Mutational analysis of a minibinder against a RES domain-containing protein

The starting design is a helical minibinder of 65 residues that rests against its target, a RES domain-containing protein, mainly through its second and third helices and the loop between them. All structures and outcomes described here are model predictions, not experimental results.

Target sequence: MKVYRLSKTQYAEDLKGTGAKLFGGRWNHIDSPCIYTASSRALCVLEYAVNSHIDFIPRALSMCVFEIDESQVFTVNEKDLPGNWRNTPAPKATKDFGTNLLTLQKGILKIPSIIIPQEYNFIINPLAKQPCFKLLETTDFVFDLRIKENASTQ

Starting design: MTIKEIIKTDPKKSKSLLKIIAYYKDAFSPYMSEEEVKEAIKIQLKRLGLGDEYEEEVIEEAKKQ

Predicted structure:
Amino acid sequence: MKVYRLSKTQYAEDLKGTGAKLFGGRWNHIDSPCIYTASSRALCVLEYAVNSHIDFIPRALSMCVFEIDESQVFTVNEKDLPGNWRNTPAPKATKDFGTNLLTLQKGILKIPSIIIPQEYNFIINPLAKQPCFKLLETTDFVFDLRIKENASTQ
Amino acid sequence: MTIKEIIKTDPKKSKSLLKIIAYYKDAFSPYMSEEEVKEAIKIQLKRLGLGDEYEEEVIEEAKKQ
Repeated sequence: MKVYRLSKTQYAEDLKGTGAKLFGGRWNHIDSPCIYTASSRALCVLEYAVNSHIDFIPRALSMCVFEIDESQVFTVNEKDLPGNWRNTPAPKATKDFGTNLLTLQKGILKIPSIIIPQEYNFIINPLAKQPCFKLLETTDFVFDLRIKENASTQ
Repeated sequence: MTIKEIIKTDPKKSKSLLKIIAYYKDAFSPYMSEEEVKEAIKIQLKRLGLGDEYEEEVIEEAKKQ
């Protein structure tokens, strides 16, 4: 199945999860590499827009398309998530939860999006022993600044 | 000593600093707050034996990317 990531063009072909390793994320601690993806291009762009300030959007972005092995998808149901899983900033509990699953060699975590919980993020483990993903393509993506224009009026 | 001077003169620190700068606000996780990113930078600087005073220089270099 296909999943999507918006990435800085310079590092669009990084398959090691380097950014998440250096900075952490909602579902991983620093030092636990992983690749954050979304179930659709639209969700991926929406999630990027929610967290990006207009002045800090990279000059060159790529839409990355991954093929993932559905047999290695570990589905996390909302009822099994830490109760504060949608909090901002991301709580320690969600970082502990995701890091533990990655350490247990889960290949791909399917977790509800905090923005649209009926849709999903797919968190790829680049250290999984069984190969579970590949990069299919990268295409230049022009971020439409009208997505952010109305946010500054609210 | 500035971050640019350290990058030029210390090969071990240079490699790590260039990665921190390059991956700053990459689309690796759009759910990170600015404070979480700053805290991650402080952690990475401490691992290199550098103080928190270098945080703003790292951010300034990253914004040029």

On binder helix 2, Tyr23 lies against target Tyr11, Asp14, Thr18, Gly19 and Leu22, while Asp26 hydrogen-bonds to the backbone of target Lys8. In the binder's loop, Tyr31 hydrogen-bonds to target Glu47, and Met32 covers target Phe23, Gly24 and Gly25. Helix 3 places Val37 and Ala40 on target Phe23 and forms salt bridges from Glu36 to target Lys95 and from Arg47 to target Asp31. Every mutation below is made in the binder, on the running best, which is initially this design.

Val37→Gln/Arg47→Lys renders the binder neither more nor less potent in predicted binding. Lys47 keeps the salt bridge to target Asp31, while Gln37 only grazes target Phe23, where valine was packed. Either positive side chain appears able to serve the aspartate. The starting design remains the running best.

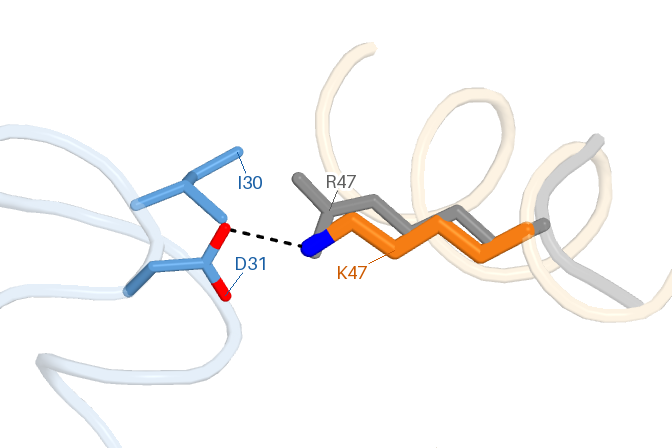
Arg47→Lys beside target Ile30 and Asp31, with the old side chain in gray, the new one in orange and target residues in blue. Throughout, dashed lines are the polar contacts of just the one model drawn; the description keeps to bonds found in a majority of the models.

The next variant is Tyr24→Leu/Glu36→Ile. It is predicted to hurt binding. Leu24 sits more closely on target Phe23 than tyrosine did, but Ile36 gives up both the salt bridge to target Lys95 and the contact with Pro89. Binder Tyr31 also loses its hydrogen bond to target Glu47. These polar losses may outweigh the new packing, and the pair is dropped.

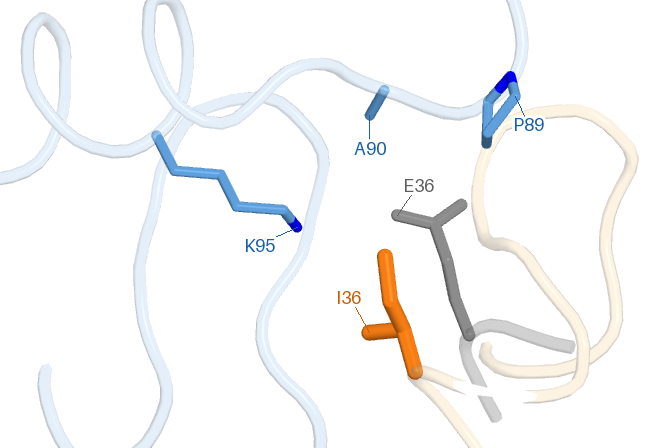
Glu36→Ile with target Pro89, Ala90 and Lys95.

In the computed comparison, Ala27→Arg/Tyr31→Lys weakens binding greatly. Unlike alanine, Arg27 reaches the backbone of target Gly19 and Gly24, but it brings a positive charge close to target Arg5. Lys31 forms a salt bridge with target Glu47 yet lacks the ring's packing against Glu47 and Ile115. Charge repulsion and the missing ring are both plausible causes.

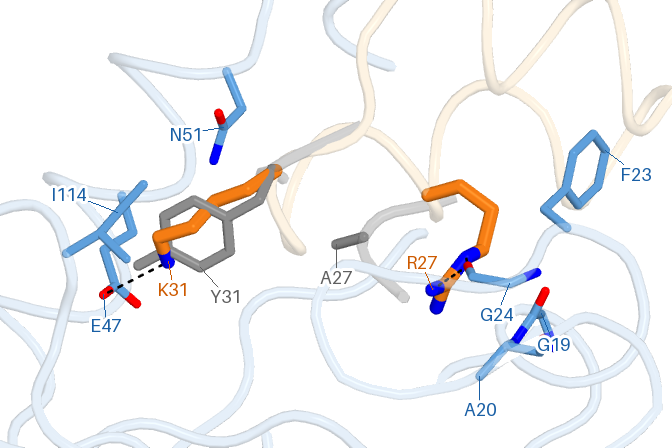
Ala27→Arg and Tyr31→Lys among target Gly19, Phe23, Gly24, Glu47 and Ile114.

If the binder acquires Tyr23→Gly/Pro30→Tyr, the complex is predicted to be far more stable. Where proline touched target Glu47, Tyr30 lies against target Arg5, Gly19, Ala20 and Tyr36, hydrogen-bonds to Arg5 and pairs its backbone with that of Arg26. Gly23 surrenders nearly all of the old tyrosine's contacts, while binder Asp26 settles onto target Ser7 and Lys8 and gains a hydrogen bond to Tyr48. Filling the site at position 30 while removing bulk at 23 may seat the helix better, although the contributions cannot be separated. This variant becomes the running best.

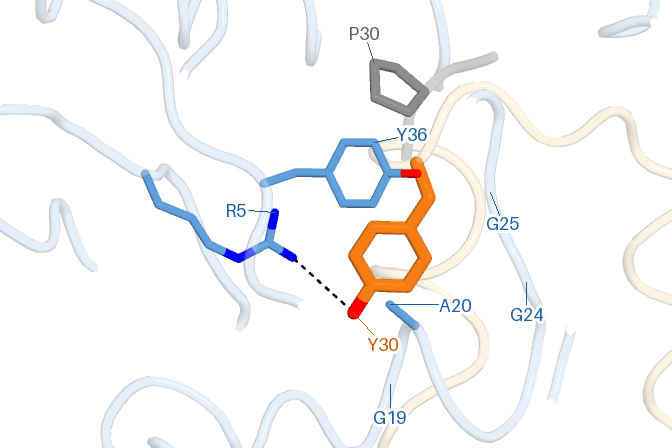
Pro30→Tyr, with the old binder laid onto the new pose, near target Arg5, Gly19, Ala20 and Tyr36.

With Phe28→His/Glu34→Ile, binding is expected to fall sharply relative to the running best. Both positions keep contact with target Phe56, and His28 adds target Ser52 while Ile34 adds His53. However, binder Asp26 loses its bond to target Tyr48, and binder Tyr31 leaves target Arg26 and Ile114. The added contacts seem to come at the expense of the central fit.

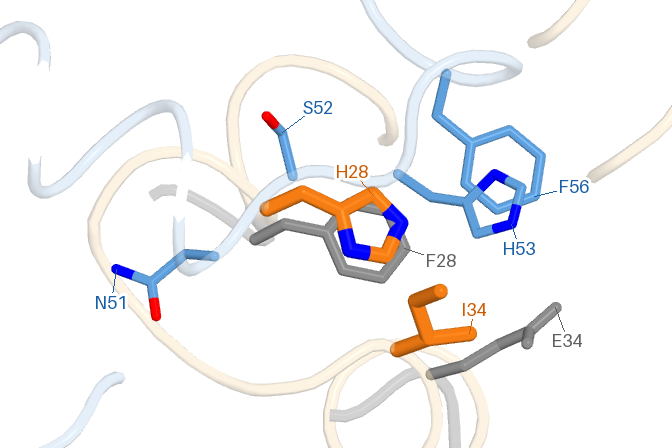
Phe28→His and Glu34→Ile with target Asn51, Ser52, His53 and Phe56.

Glu36→Tyr/Ile41→Leu makes the binder much less potent in the prediction. The new tyrosine leans on target Lys95 without pairing with its charge, and Leu41 scarcely reaches target Phe23, which isoleucine contacted well. The bond from binder Asp26 to target Tyr48 also disappears. Either mutation could be responsible.

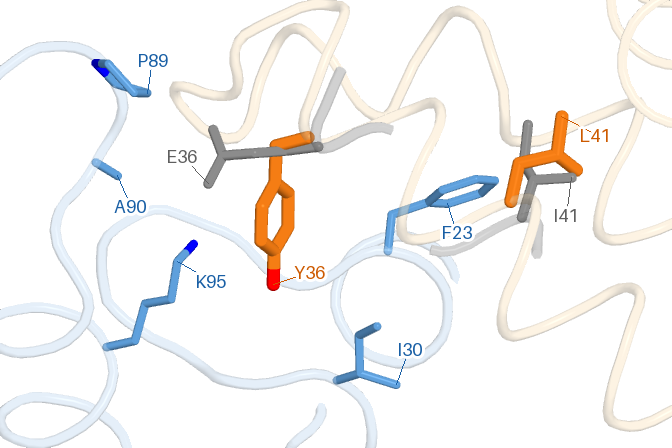
Glu36→Tyr and Ile41→Leu with target Phe23, Ile30, Pro89 and Lys95.

Consider next Asp26→Glu/Ile41→Tyr. It is predicted to hurt binding severely. Glu26 preserves the salt bridge to target Arg5 and the hydrogen bonds to Ser7 and the Lys8 backbone, but not the bond to Tyr48. Tyr41 stays on target Phe23, while binder Val37 loses contact with it. Charge alone may be insufficient at position 26, or the larger residue at 41 may disturb its neighbors.

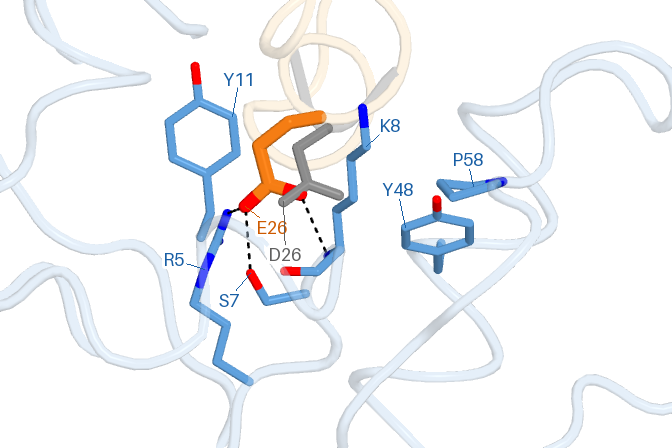
Asp26→Glu among target Arg5, Ser7, Lys8, Tyr11 and Tyr48.

The computation predicts that Tyr24→Phe/Arg47→Lys weakens binding. Phe24 rests on target Phe56, which tyrosine only brushed, and Lys47 still pairs with target Asp31. Binder Asp26 loses its packing against target Ser7 and its bond to Tyr48. Because Lys47 was tolerated earlier, suspicion falls on the missing hydroxyl at 24, though that comparison involved a different background.

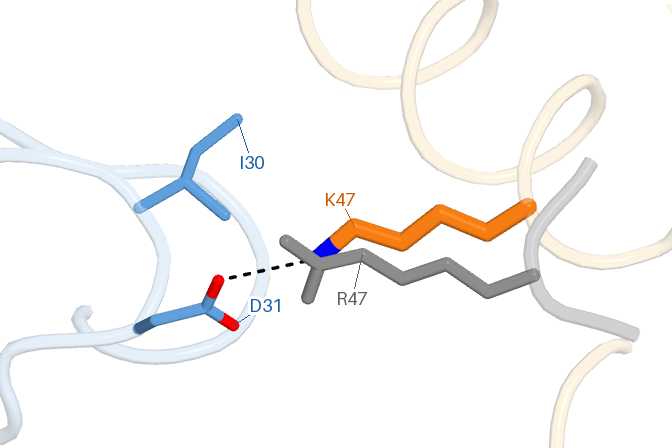
Arg47→Lys next to target Ile30 and Asp31.

Assuming the binder acquires Lys19→Glu, the modelled complex is about as stable as before. Both side chains merely skim target Thr18 and Leu22, and a faint contact with Tyr11 is lost. Tolerance of a charge reversal suggests that this side chain is peripheral. The running best keeps Lys19.

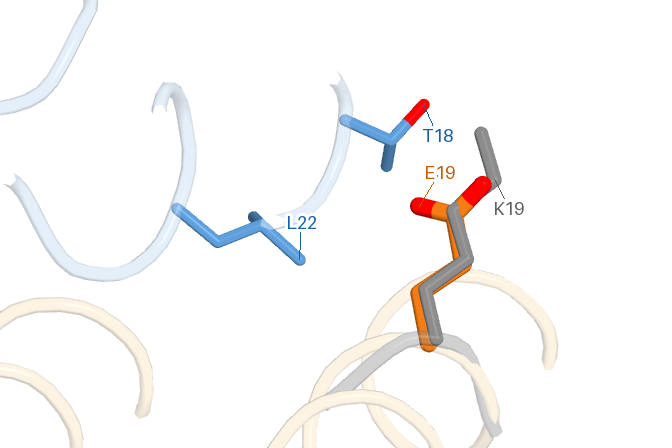
Lys19→Glu near target Thr18 and Leu22.

Once Ala22→Ile/Gln65→Asn is introduced, binding is expected to decrease greatly. Ile22 retains the backbone hydrogen bond to target Lys8 and adds contact with Gln10 and Tyr11, but the shorter Asn65 no longer bonds to Lys8. Binder Asp26 loosens from target Ser7 and Tyr48. Bulk at 22 may displace the helix, and lost reach at 65 may also contribute.

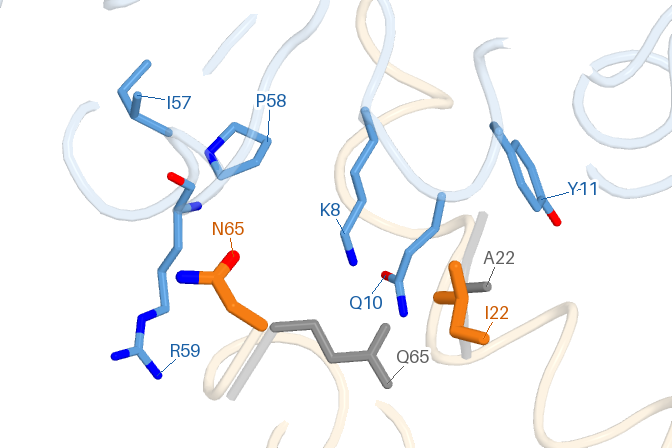
Ala22→Ile and Gln65→Asn with target Lys8, Gln10, Tyr11, Pro58 and Arg59.

Tyr30→Leu/Lys63→Tyr renders the binder far less potent in predicted binding. Leu30 keeps target Ala20, Tyr36 and the backbone bond to Arg26, but loses Arg5 and Gly19. Tyr63 stays on target Phe56 and adds Asp55. Binder Asp26 and Tyr31 both shed contacts. Branched leucine may fill the site poorly, although Tyr63 cannot be excluded as the cause.

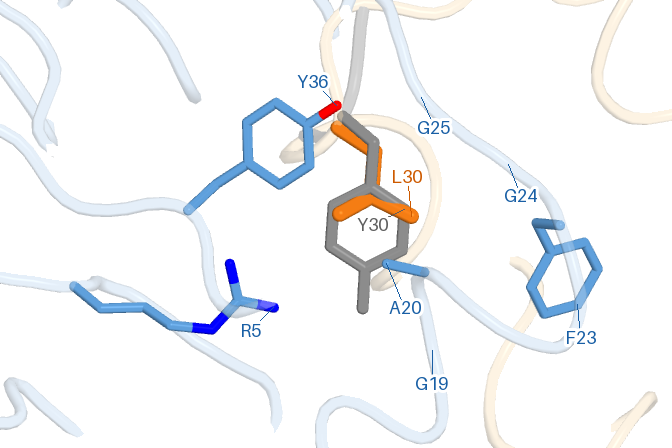
Tyr30→Leu among target Arg5, Gly19, Ala20 and Tyr36.

Next comes Ala22→Leu/Lys63→Asp. It is predicted to hurt binding badly. Leu22 touches target Gln10 but loses the backbone bond to Lys8, and Asp63 abandons target Phe56. The bonds from binder Asp26 to target Tyr48 and from binder Gln65 to target Lys8 also break. Position 22 again appears short of room, and aspartate lacks the long aliphatic stem that lysine can lay on a ring.

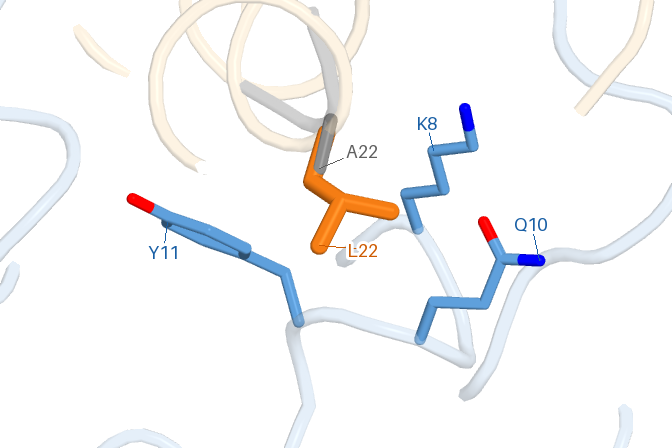
Ala22→Leu beside target Lys8, Gln10 and Tyr11.

In the computed comparison, Val37→Leu/Gln44→Met weakens binding greatly. In the running best, Val37 contacts target Phe23, and Gln44 hydrogen-bonds to the backbone of target Leu22. Methionine cannot reproduce that amide bond, and leucine needs more space than valine. The variant cannot be placed reliably on the target, however, so these explanations remain conjecture.

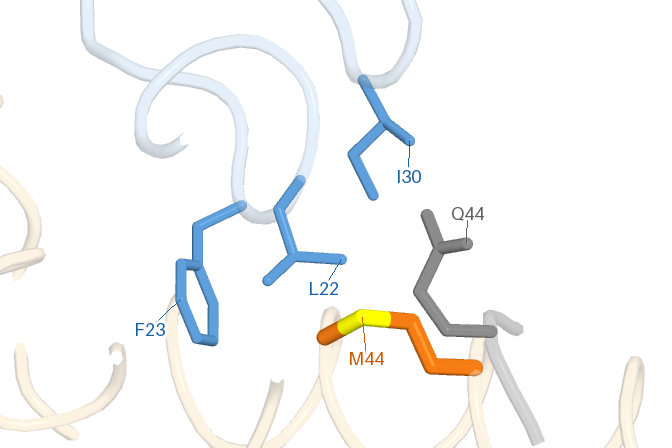
Gln44→Met with target Leu22, Phe23 and Ile30.

Should the binder acquire Asp26→Lys, the complex is predicted to be far less stable. Aspartate pairs with target Arg5 and hydrogen-bonds to Ser7, Tyr48 and the Lys8 backbone. No dependable binding geometry emerges for lysine, which would presumably break this network and face repulsion from Arg5. As a lone mutation, it ties the loss directly to position 26.

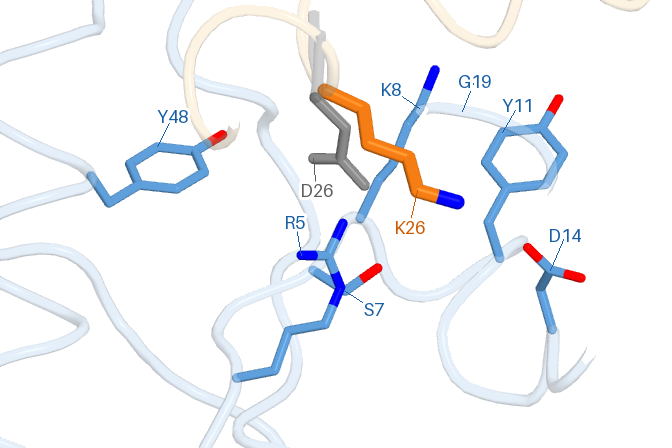
Asp26→Lys among target Arg5, Ser7, Lys8 and Tyr48.

With Glu36→Asp, binding is expected to stay level with the running best. The shorter acid trades the salt bridge to target Lys95 for packing against Pro89 and Ala90 and a hydrogen bond to the Ala90 backbone. The salt bridge thus appears replaceable when other contacts compensate. Glu36 is retained.

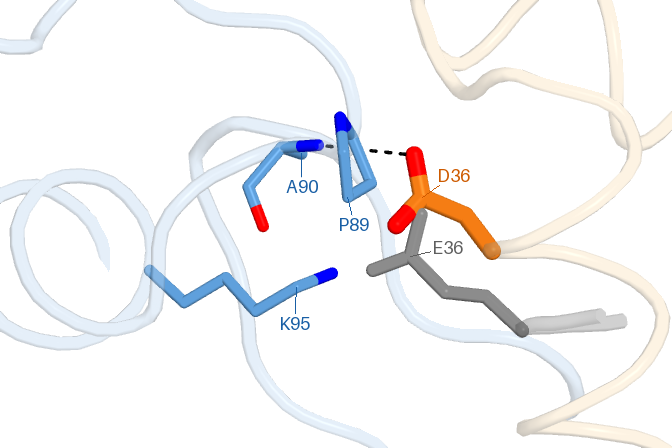
Glu36→Asp with target Pro89, Ala90 and Lys95.

Phe28→Met leaves the binder less potent in the prediction. Phenylalanine lies against target Phe56, whereas methionine makes only glancing contact with Phe56 and Asn51. Binder Asp26 and Ser29 also lose their polar links to target Arg5, and binder Ile41 leaves target Phe23. The rigid ring probably braces helix 2 better than a flexible chain does.

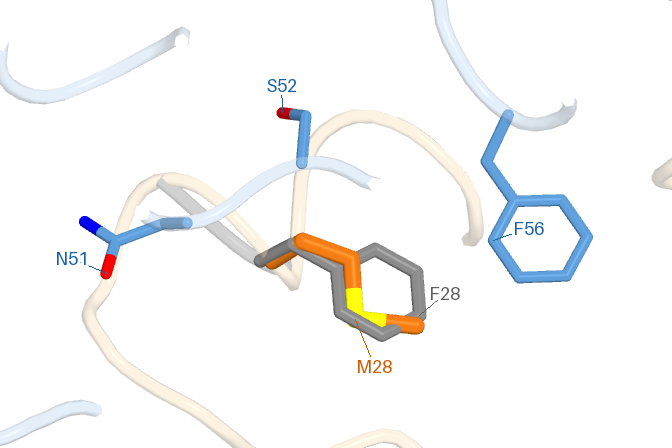
Phe28→Met near target Asn51, Ser52 and Phe56.

The following mutation is Met32→Asn. It is predicted to help binding. Methionine simply covered target Gly24 and Gly25, whereas asparagine hydrogen-bonds to the Gly24 backbone, and neighboring binder Tyr31 gains contact with target Ile115. Glycines leave their backbone accessible, which likely makes a small polar partner a better match for this target loop. Asn32 is carried forward into the running best.

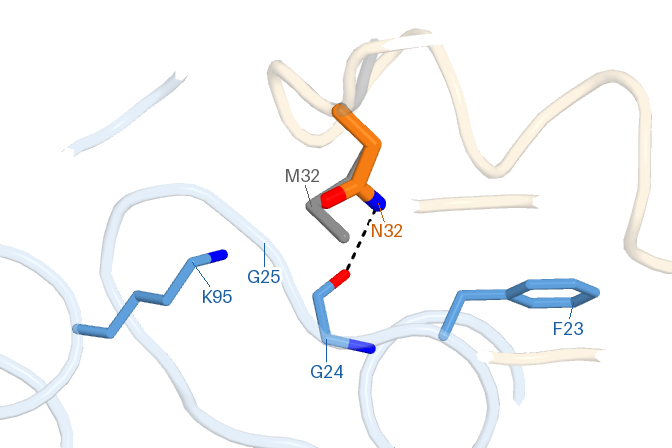
Met32→Asn beside target Phe23, Gly24, Gly25 and Lys95.

The computation predicts that Ala22→Gly/Tyr30→Met leaves binding essentially unchanged. Gly22 keeps the backbone bond to target Lys8. Met30 holds target Gly19, Ala20, Tyr36 and the backbone bond to Arg26, although binder positions 26, 29 and 30 all lose polar links to target Arg5. Methionine reaches Gly19, as leucine did not, so filling this site may matter more than bonding to Arg5, unless Gly22 offsets a loss. Neither mutation is kept.

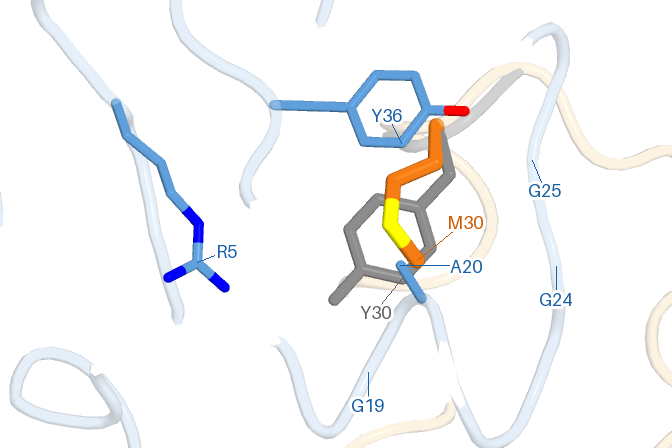
Tyr30→Met among target Arg5, Gly19, Ala20 and Tyr36.

Assuming the binder acquires Glu34→Arg, the modelled complex remains about as stable as before. Arginine rests on target Phe56, which glutamate only brushes in the running best, and binder Lys25 gains contact with target Ile57. These additions bring no evident benefit, suggesting that charge matters little here. Glu34 stays.

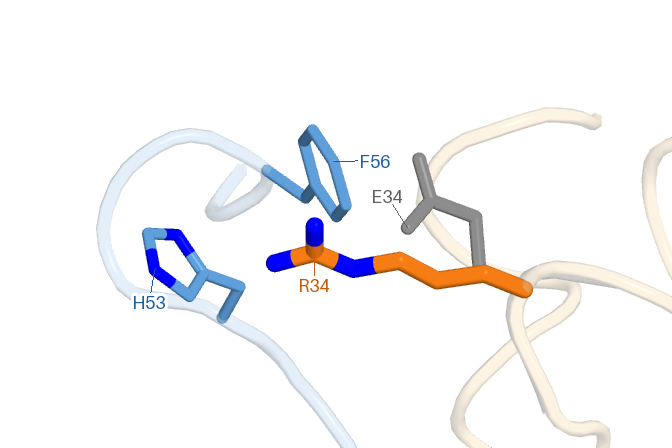
Glu34→Arg near target His53 and Phe56.

The best design overall carries Tyr23→Gly/Pro30→Tyr/Met32→Asn. It is predicted to bind far better than the starting design, and its interface is modelled with confidence.

Final design: MTIKEIIKTDPKKSKSLLKIIAGYKDAFSYYNSEEEVKEAIKIQLKRLGLGDEYEEEVIEEAKKQ

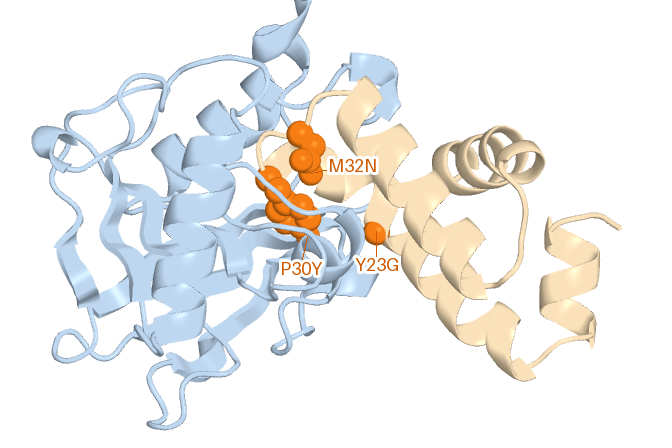
The final complex, with the target in pale blue, the binder in pale orange and the side chains that differ from the start as orange spheres.

The predictions favor a binder centered on helix 2 and the loop after it. Position 26 is best served by aspartate, facing target Arg5, Ser7, Lys8 and Tyr48; its bond to Tyr48 is lost in many of the variants predicted to bind more weakly. Position 30 favors a side chain that spans target Gly19, Ala20 and Tyr36: tyrosine, introduced together with glycine at 23, or methionine, tolerated together with glycine at 22. Tyrosine at 31 suits target Glu47, Ile114 and Ile115, asparagine at 32 suits the backbone of target Gly24, and phenylalanine at 28 suits target Phe56.

Around this core, where the evidence comes mostly from paired mutations, the predictions favor a small residue at binder position 22, an acid at 36, and retention of Ile41, Gln44, Lys63 and Gln65. Binder positions 19 and 34 accept either charge. The changes to avoid are a positive charge at 26 and probably at 27, bulk at 22, loss of the rings at 28 and 31, and extra peripheral packing that loosens the contacts of binder Asp26.